# Design review: a nanobody against BolA-like protein

Target, BolA-like protein: MSMNADDLIAFLQTHFPDAFIQAANQGTKFDVRVVDASFEGKRAVQRQQTVYALVNDKIASGDIHALNIQALTPAEWDVQSQG

Starting nanobody, numbered sequentially rather than by an antibody scheme: EVQLLESGGGEVQPGGSLRLSCAASGFTFRHSIMSWYRQAPGKQREWVSTIKMSGSTEYAESVKGRFTISRDNAKNTLYLQMSSLRAEDTAVYYCAAKVYSQSISPGLPPEEKEYWGQGTLVTVKP

Structure prediction before any mutation:
Amino acid sequence: MSMNADDLIAFLQTHFPDAFIQAANQGTKFDVRVVDASFEGKRAVQRQQTVYALVNDKIASGDIHALNIQALTPAEWDVQSQG
Amino acid sequence: EVQLLESGGGEVQPGGSLRLSCAASGFTFRHSIMSWYRQAPGKQREWVSTIKMSGSTEYAESVKGRFTISRDNAKNTLYLQMSSLRAEDTAVYYCAAKVYSQSISPGLPPEEKEYWGQGTLVTVKP
Repeated sequence: MSMNADDLIAFLQTHFPDAFIQAANQGTKFDVRVVDASFEGKRAVQRQQTVYALVNDKIASGDIHALNIQALTPAEWDVQSQG
Repeated sequence: EVQLLESGGGEVQPGGSLRLSCAASGFTFRHSIMSWYRQAPGKQREWVSTIKMSGSTEYAESVKGRFTISRDNAKNTLYLQMSSLRAEDTAVYYCAAKVYSQSISPGLPPEEKEYWGQGTLVTVKP
């Protein structure tokens, strides 16, 4: 059974109910952006570890082979999206 | 279907106050950037104020100190509190939403769509 970007978004949304989540995939290679207030005050590695921990079983199963994570606060998103 | 419905316009004396509301539906309101614009008769539409996803606000110089933008994400409603109104504030006021796609195209800027309400008339009597 293949997982796609929409499946990943829906799964992560259950763990980050208020987050703005974007994703794309090419096969089992995923890019994900999670914009959530809970990341305030956390370093990038802490943010990435939080997201990786949630998807460990999907990596183990082979549903995800590569995952690029960008974890932002809403303030960081406001700056970056004004490009 | 996206809907933005403005209300709260009307006639007011100079120096008076009004509160505009914009009820939103058909998109995830808390993830949008919300703005007010206005258009006076015979003039081009001009930006008034913006409130971003973080709650950060920006104002046109002509309204700073007199207008306050706010949002209630639980009620999917955008507000504009207007005070110290002047004749030059007479205009149709429009609610606008910038809504981002949940899709990413690597190497490209985020996709967005812009939606507009039909406007509410504010008249400041001479």

All structures and binding outcomes here were predicted by a model, and none was measured in an assay.

## The target's P17–F20 segment and the nearby helix

The first mutant carried H31Y in CDR1, where histidine had hydrogen-bonded to the backbone of target D18, A19 and F20 and rested against A19 and F20. It ranked far lower than the starting design. Tyrosine touched the same stretch but kept only the bond to D18, suggesting that the smaller imidazole fitted this backbone better.

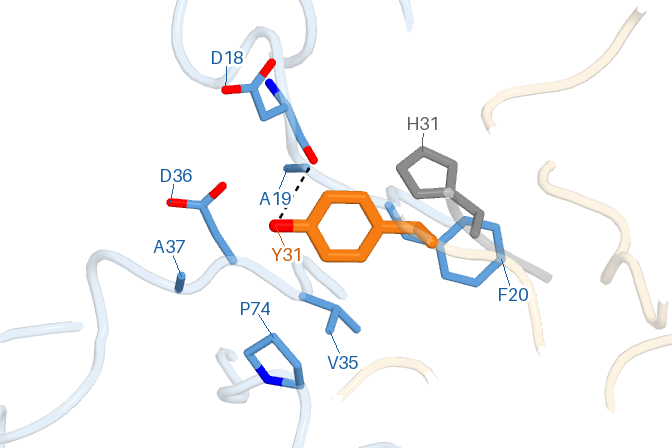
H31Y, with the old side chain in gray, the new in orange, and target residues including D18, A19 and F20 in blue. These views use one predicted model apiece and draw its polar contacts as dashes; the text goes by what most predictions agree on, which may be fewer bonds.

Y100H changed a CDR3 tyrosine that lay against target F20, W77 and S81 and hydrogen-bonded to S81. The result was a predicted loss. Histidine stayed on F20 and W77 but gave up S81, and other CDR3 contacts shifted. The shorter side chain probably could not span the patch.

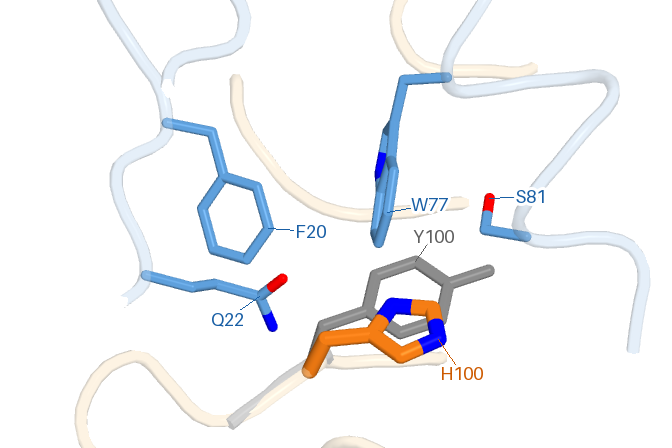
Y100H beside target F20, Q22, W77 and S81.

In CDR2, S54I replaced a serine that touched target P74 and A75 and bonded to D78 through both backbone and side chain. The calculation strongly disfavored it. No reliable binding pose emerged, so the cause is uncertain, but isoleucine lacks the hydroxyl and may have crowded the helix.

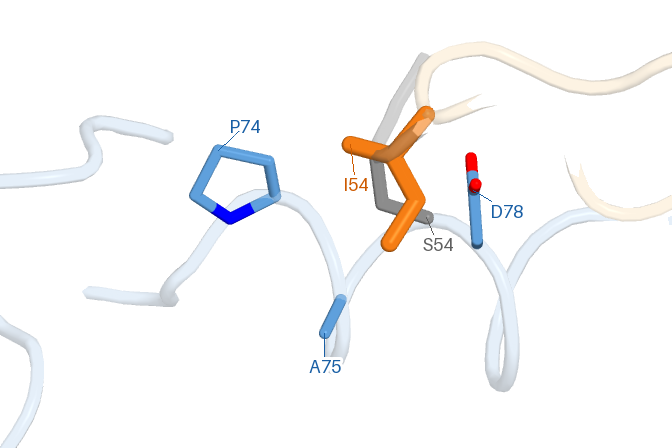
S54I beside target P74, A75 and D78.

R30Y and H31V were made together. Binder R30 had formed a salt bridge with target D18 and bonded to the backbone of P17 and D18, next to the stretch held by binder H31. This mutant was a far poorer predicted binder. The model could not place it with confidence, and this mutant alone could not apportion the loss.

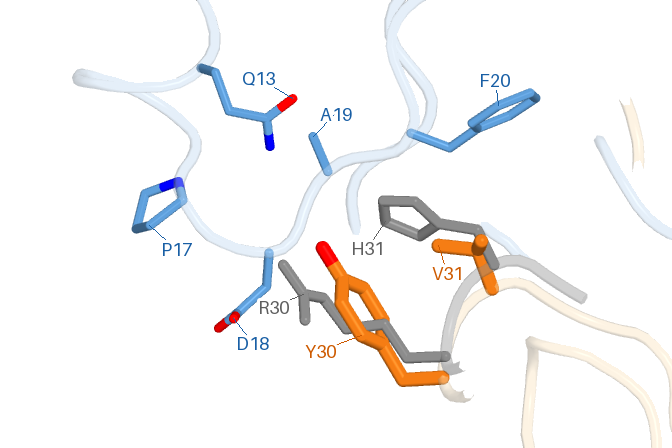
R30Y and H31V with target Q13, P17, D18, A19 and F20.

R30A by itself shortened the arginine that engaged target P17 and D18. It was predicted to be neutral, and the starting design remained the running best. Alanine made no lasting contact, so the salt bridge apparently added little, perhaps because water competed for these charges.

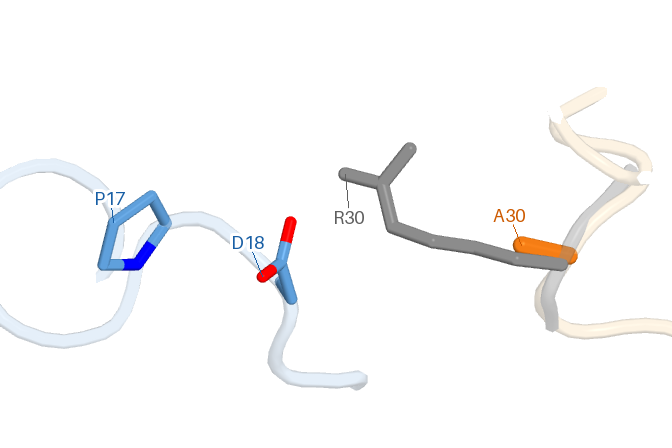
R30A near target P17 and D18.

## The rim and the aromatic center

P106N altered a CDR3 proline that only grazed target D31. The mutant ranked lower. Asparagine found no stable partner, and the contacts do not explain the loss, though proline's rigidity may have helped shape the loop.

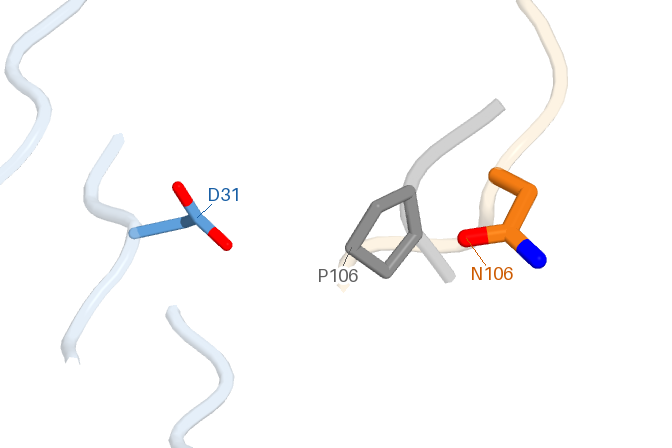
P106N near target D31.

E58R reversed the charge of a CDR2 residue with no persistent target contact. It was predicted to be deleterious. Arginine also stayed clear of the target, while binder I104 lost touch with target V32. The contacts offer no direct cause.

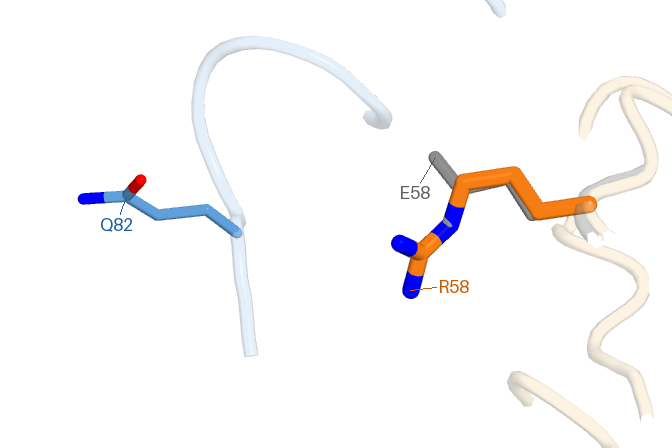
E58R near target Q82.

M53K replaced a CDR2 methionine that sat on target F20 and W77, its backbone bonded to D78. A large predicted loss followed. The model found no dependable pose, plausibly because burying a charge against those aromatic rings is costly.

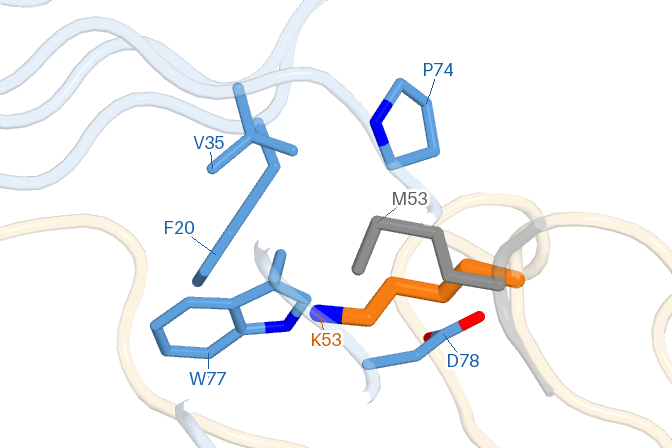
M53K, laid onto the earlier design's pose, with target F20, V35, P74, W77 and D78.

S103Y enlarged a CDR3 serine that brushed target Q22 and A23. The ranking was essentially unchanged, and the mutation was not kept. Tyrosine touched and hydrogen-bonded to target D6, but binder Q102 lost its bond to the backbone of target I21, so the effects may have cancelled.

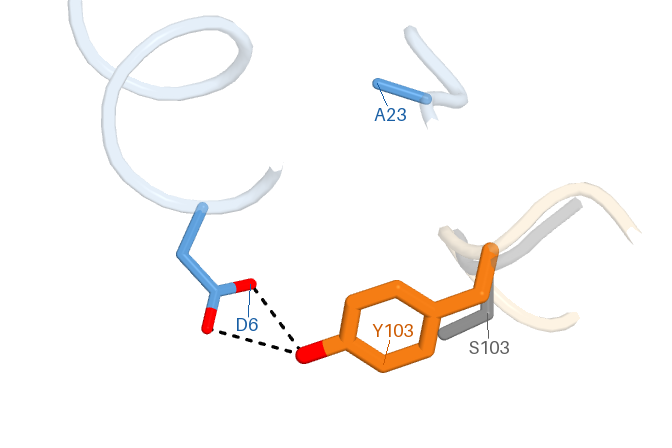
S103Y with target D6 and A23.

H31V was next made alone, replacing the histidine bonded to the target's D18–F20 backbone. It ranked far below the running best. Valine touched only F20, and binder R30 lost its salt bridge. Since both a larger and a smaller residue had fared badly here, histidine's hydrogen bonding was the likely requirement.

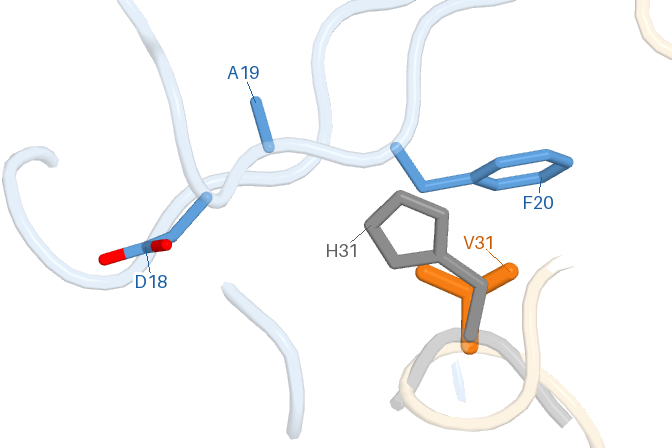
H31V beside target D18, A19 and F20.

K52H in CDR2 was paired with S101Q in CDR3. The lysine had leaned on target D78, and the serine's backbone had bonded to target Q22. The pair was strongly disfavored by the calculation. Histidine touched D78 and Q82 and glutamine kept the Q22 bond, but CDR1 lost its salt bridge to target D18 and its bond to the F20 backbone. That loosening may explain the result, which cannot be assigned to either mutation.

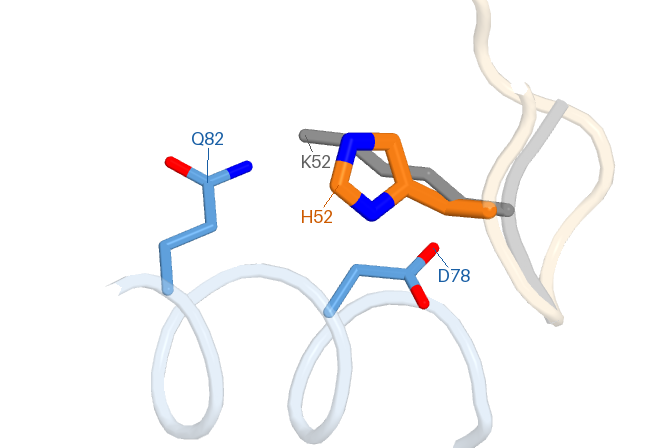
K52H with target D78 and Q82.

Y100R exchanged the tyrosine covering target F20, W77 and S81 for a flexible cation. The mutant was a much poorer predicted binder. Arginine bonded to S81 but left F20 and W77, and binder M53 lost its backbone bond to target D78. Given the milder loss with histidine, aromatic packing seemed to matter more here than bonding to S81.

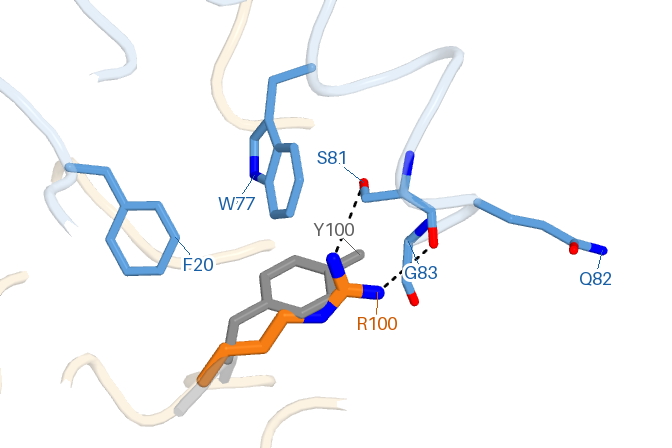
Y100R with target F20, W77, S81, Q82 and G83.

H31P and K52D together changed the histidine on the target's D18–F20 backbone and the lysine against target D78. They were predicted to be highly deleterious. No trustworthy pose was obtained. Proline cannot donate hydrogen bonds and aspartate could repel D78, so either or both may have been responsible.

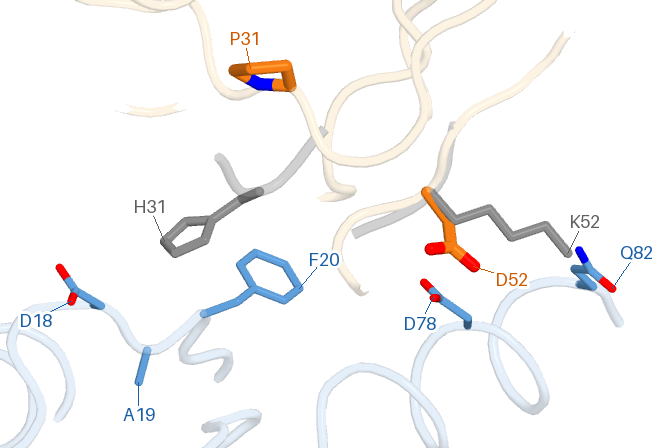
H31P and K52D, laid onto the earlier design's pose, with target D18, A19, F20, D78 and Q82.

## The target's C-terminal helix

I33Y changed a CDR1 isoleucine that had no regular contact with the target. It gave a predicted gain and became the running best. Tyrosine lay against target W77, D78 and Q82 and hydrogen-bonded to D78 and S81. A longer side chain with a polar tip apparently reached a helix that isoleucine could not.

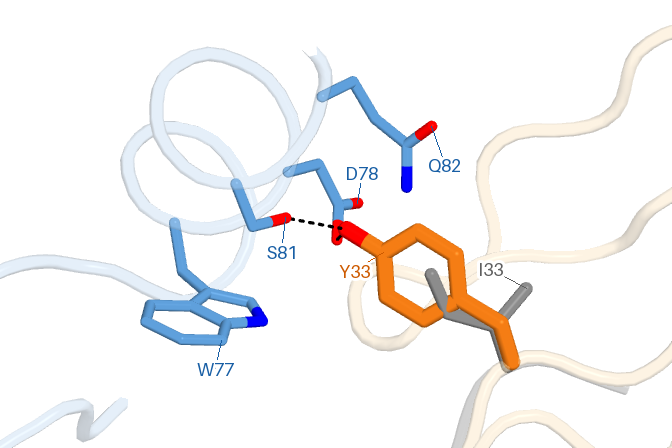
I33Y with target W77, D78, S81 and Q82.

Y33E then replaced that tyrosine, with its contacts from target W77 to Q82. The mutant ranked about level with the running best, and Y33 was retained. Glutamate simply hydrogen-bonded to Q82. Polar reach to the helix may therefore have mattered more than the ring, although the contacts do not fully explain the tie.

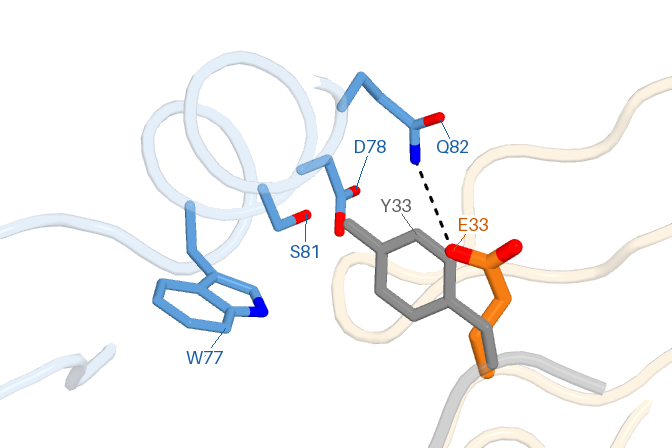
Y33E with target W77, D78, S81 and Q82.

P110I, made on the Y33 design, replaced a CDR3 proline resting on target W77. This was a better predicted binder and was carried forward. Isoleucine covered both W77 and S81. Elsewhere, binder I104 gained a backbone-to-backbone bond with target A23 and binder P106 settled on target A24 and Q26, while some contacts, including the salt bridge from binder R30, lapsed. Broader packing and a freer backbone may both have helped.

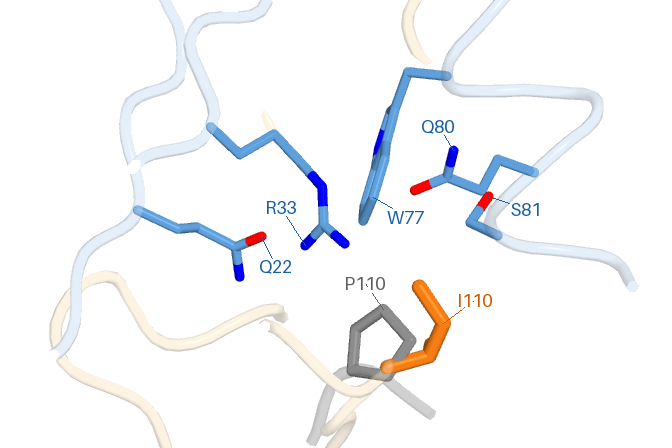
P110I with target Q22, R33, W77, Q80 and S81.

## The target's strands and their flanks

M53F and S103N came together. The methionine had lain on target F20 and W77, while the serine by then only skimmed target A5, D6, I9 and A23. The calculation favored the pair, and both joined the running best. Phenylalanine kept the methionine's contacts, including the backbone bond to D78, and added target V35 and P74. Asparagine touched and bonded to target D6. Fuller hydrophobic packing is a plausible reason, as is the new polar contact, but neither mutation was tested alone.

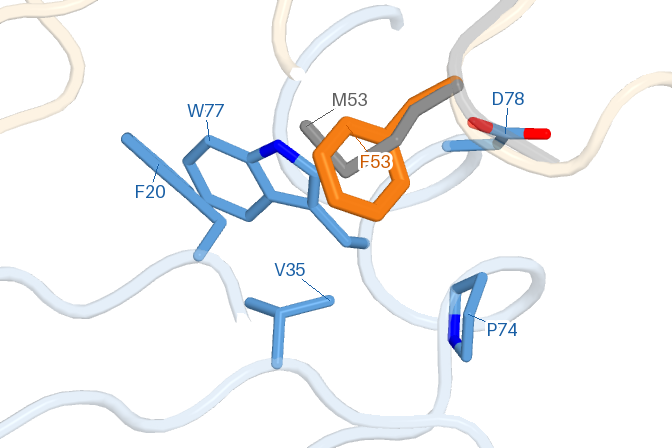
M53F with target F20, V35, P74, W77 and D78.

L108H changed a CDR3 leucine that nestled against target A23, D31, V32 and R33, its backbone bonded to R33. The predicted loss was large, and leucine stayed. Histidine held no steady contact, and binder Y33 lost part of its hold on the helix. The nonpolar leucine probably anchored CDR3 on the strands.

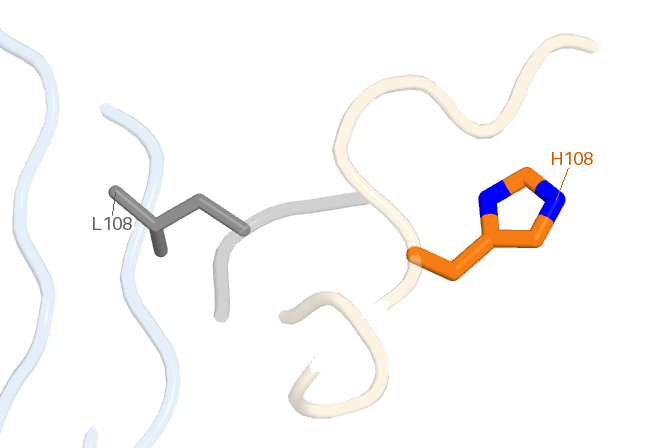
L108H, with the old binder laid onto the new pose and no target residue close enough to be drawn.

## The interface as a whole

The best design combined I33Y, M53F, S103N and P110I. It ranked far higher than the starting design, and its interface was predicted with confidence.

Final nanobody: EVQLLESGGGEVQPGGSLRLSCAASGFTFRHSYMSWYRQAPGKQREWVSTIKFSGSTEYAESVKGRFTISRDNAKNTLYLQMSSLRAEDTAVYYCAAKVYSQNISPGLPIEEKEYWGQGTLVTVKP

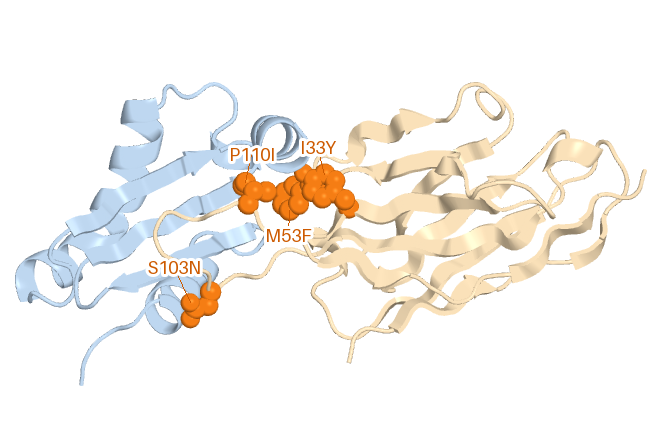
The final complex, with the target in pale blue, the binder in pale orange and the side chains that differ from the start as orange spheres.

Overall, the predictions favored covering target F20 and W77 with hydrophobic or aromatic side chains: binder Y100, I110 and a nonpolar residue at 53, where phenylalanine succeeded alongside N103. Along the target's C-terminal helix, they favored the small hydroxyl-bearing S54 and a long, polar-tipped residue at binder position 33. Histidine was preferred at binder position 31, which in the final model still bonded to the backbone of target A19. On the strands, the favored design relied on binder L108 and on backbone hydrogen bonds from S101, Q102, I104 and G107.

Binder positions 30 and 103 tolerated change. The predictions argued against positive charge at binder positions 53 and 100, a bulky nonpolar residue at 54 and a polar ring at 108. They also disfavored P106N and E58R, so a residue with little target contact was not necessarily free to change.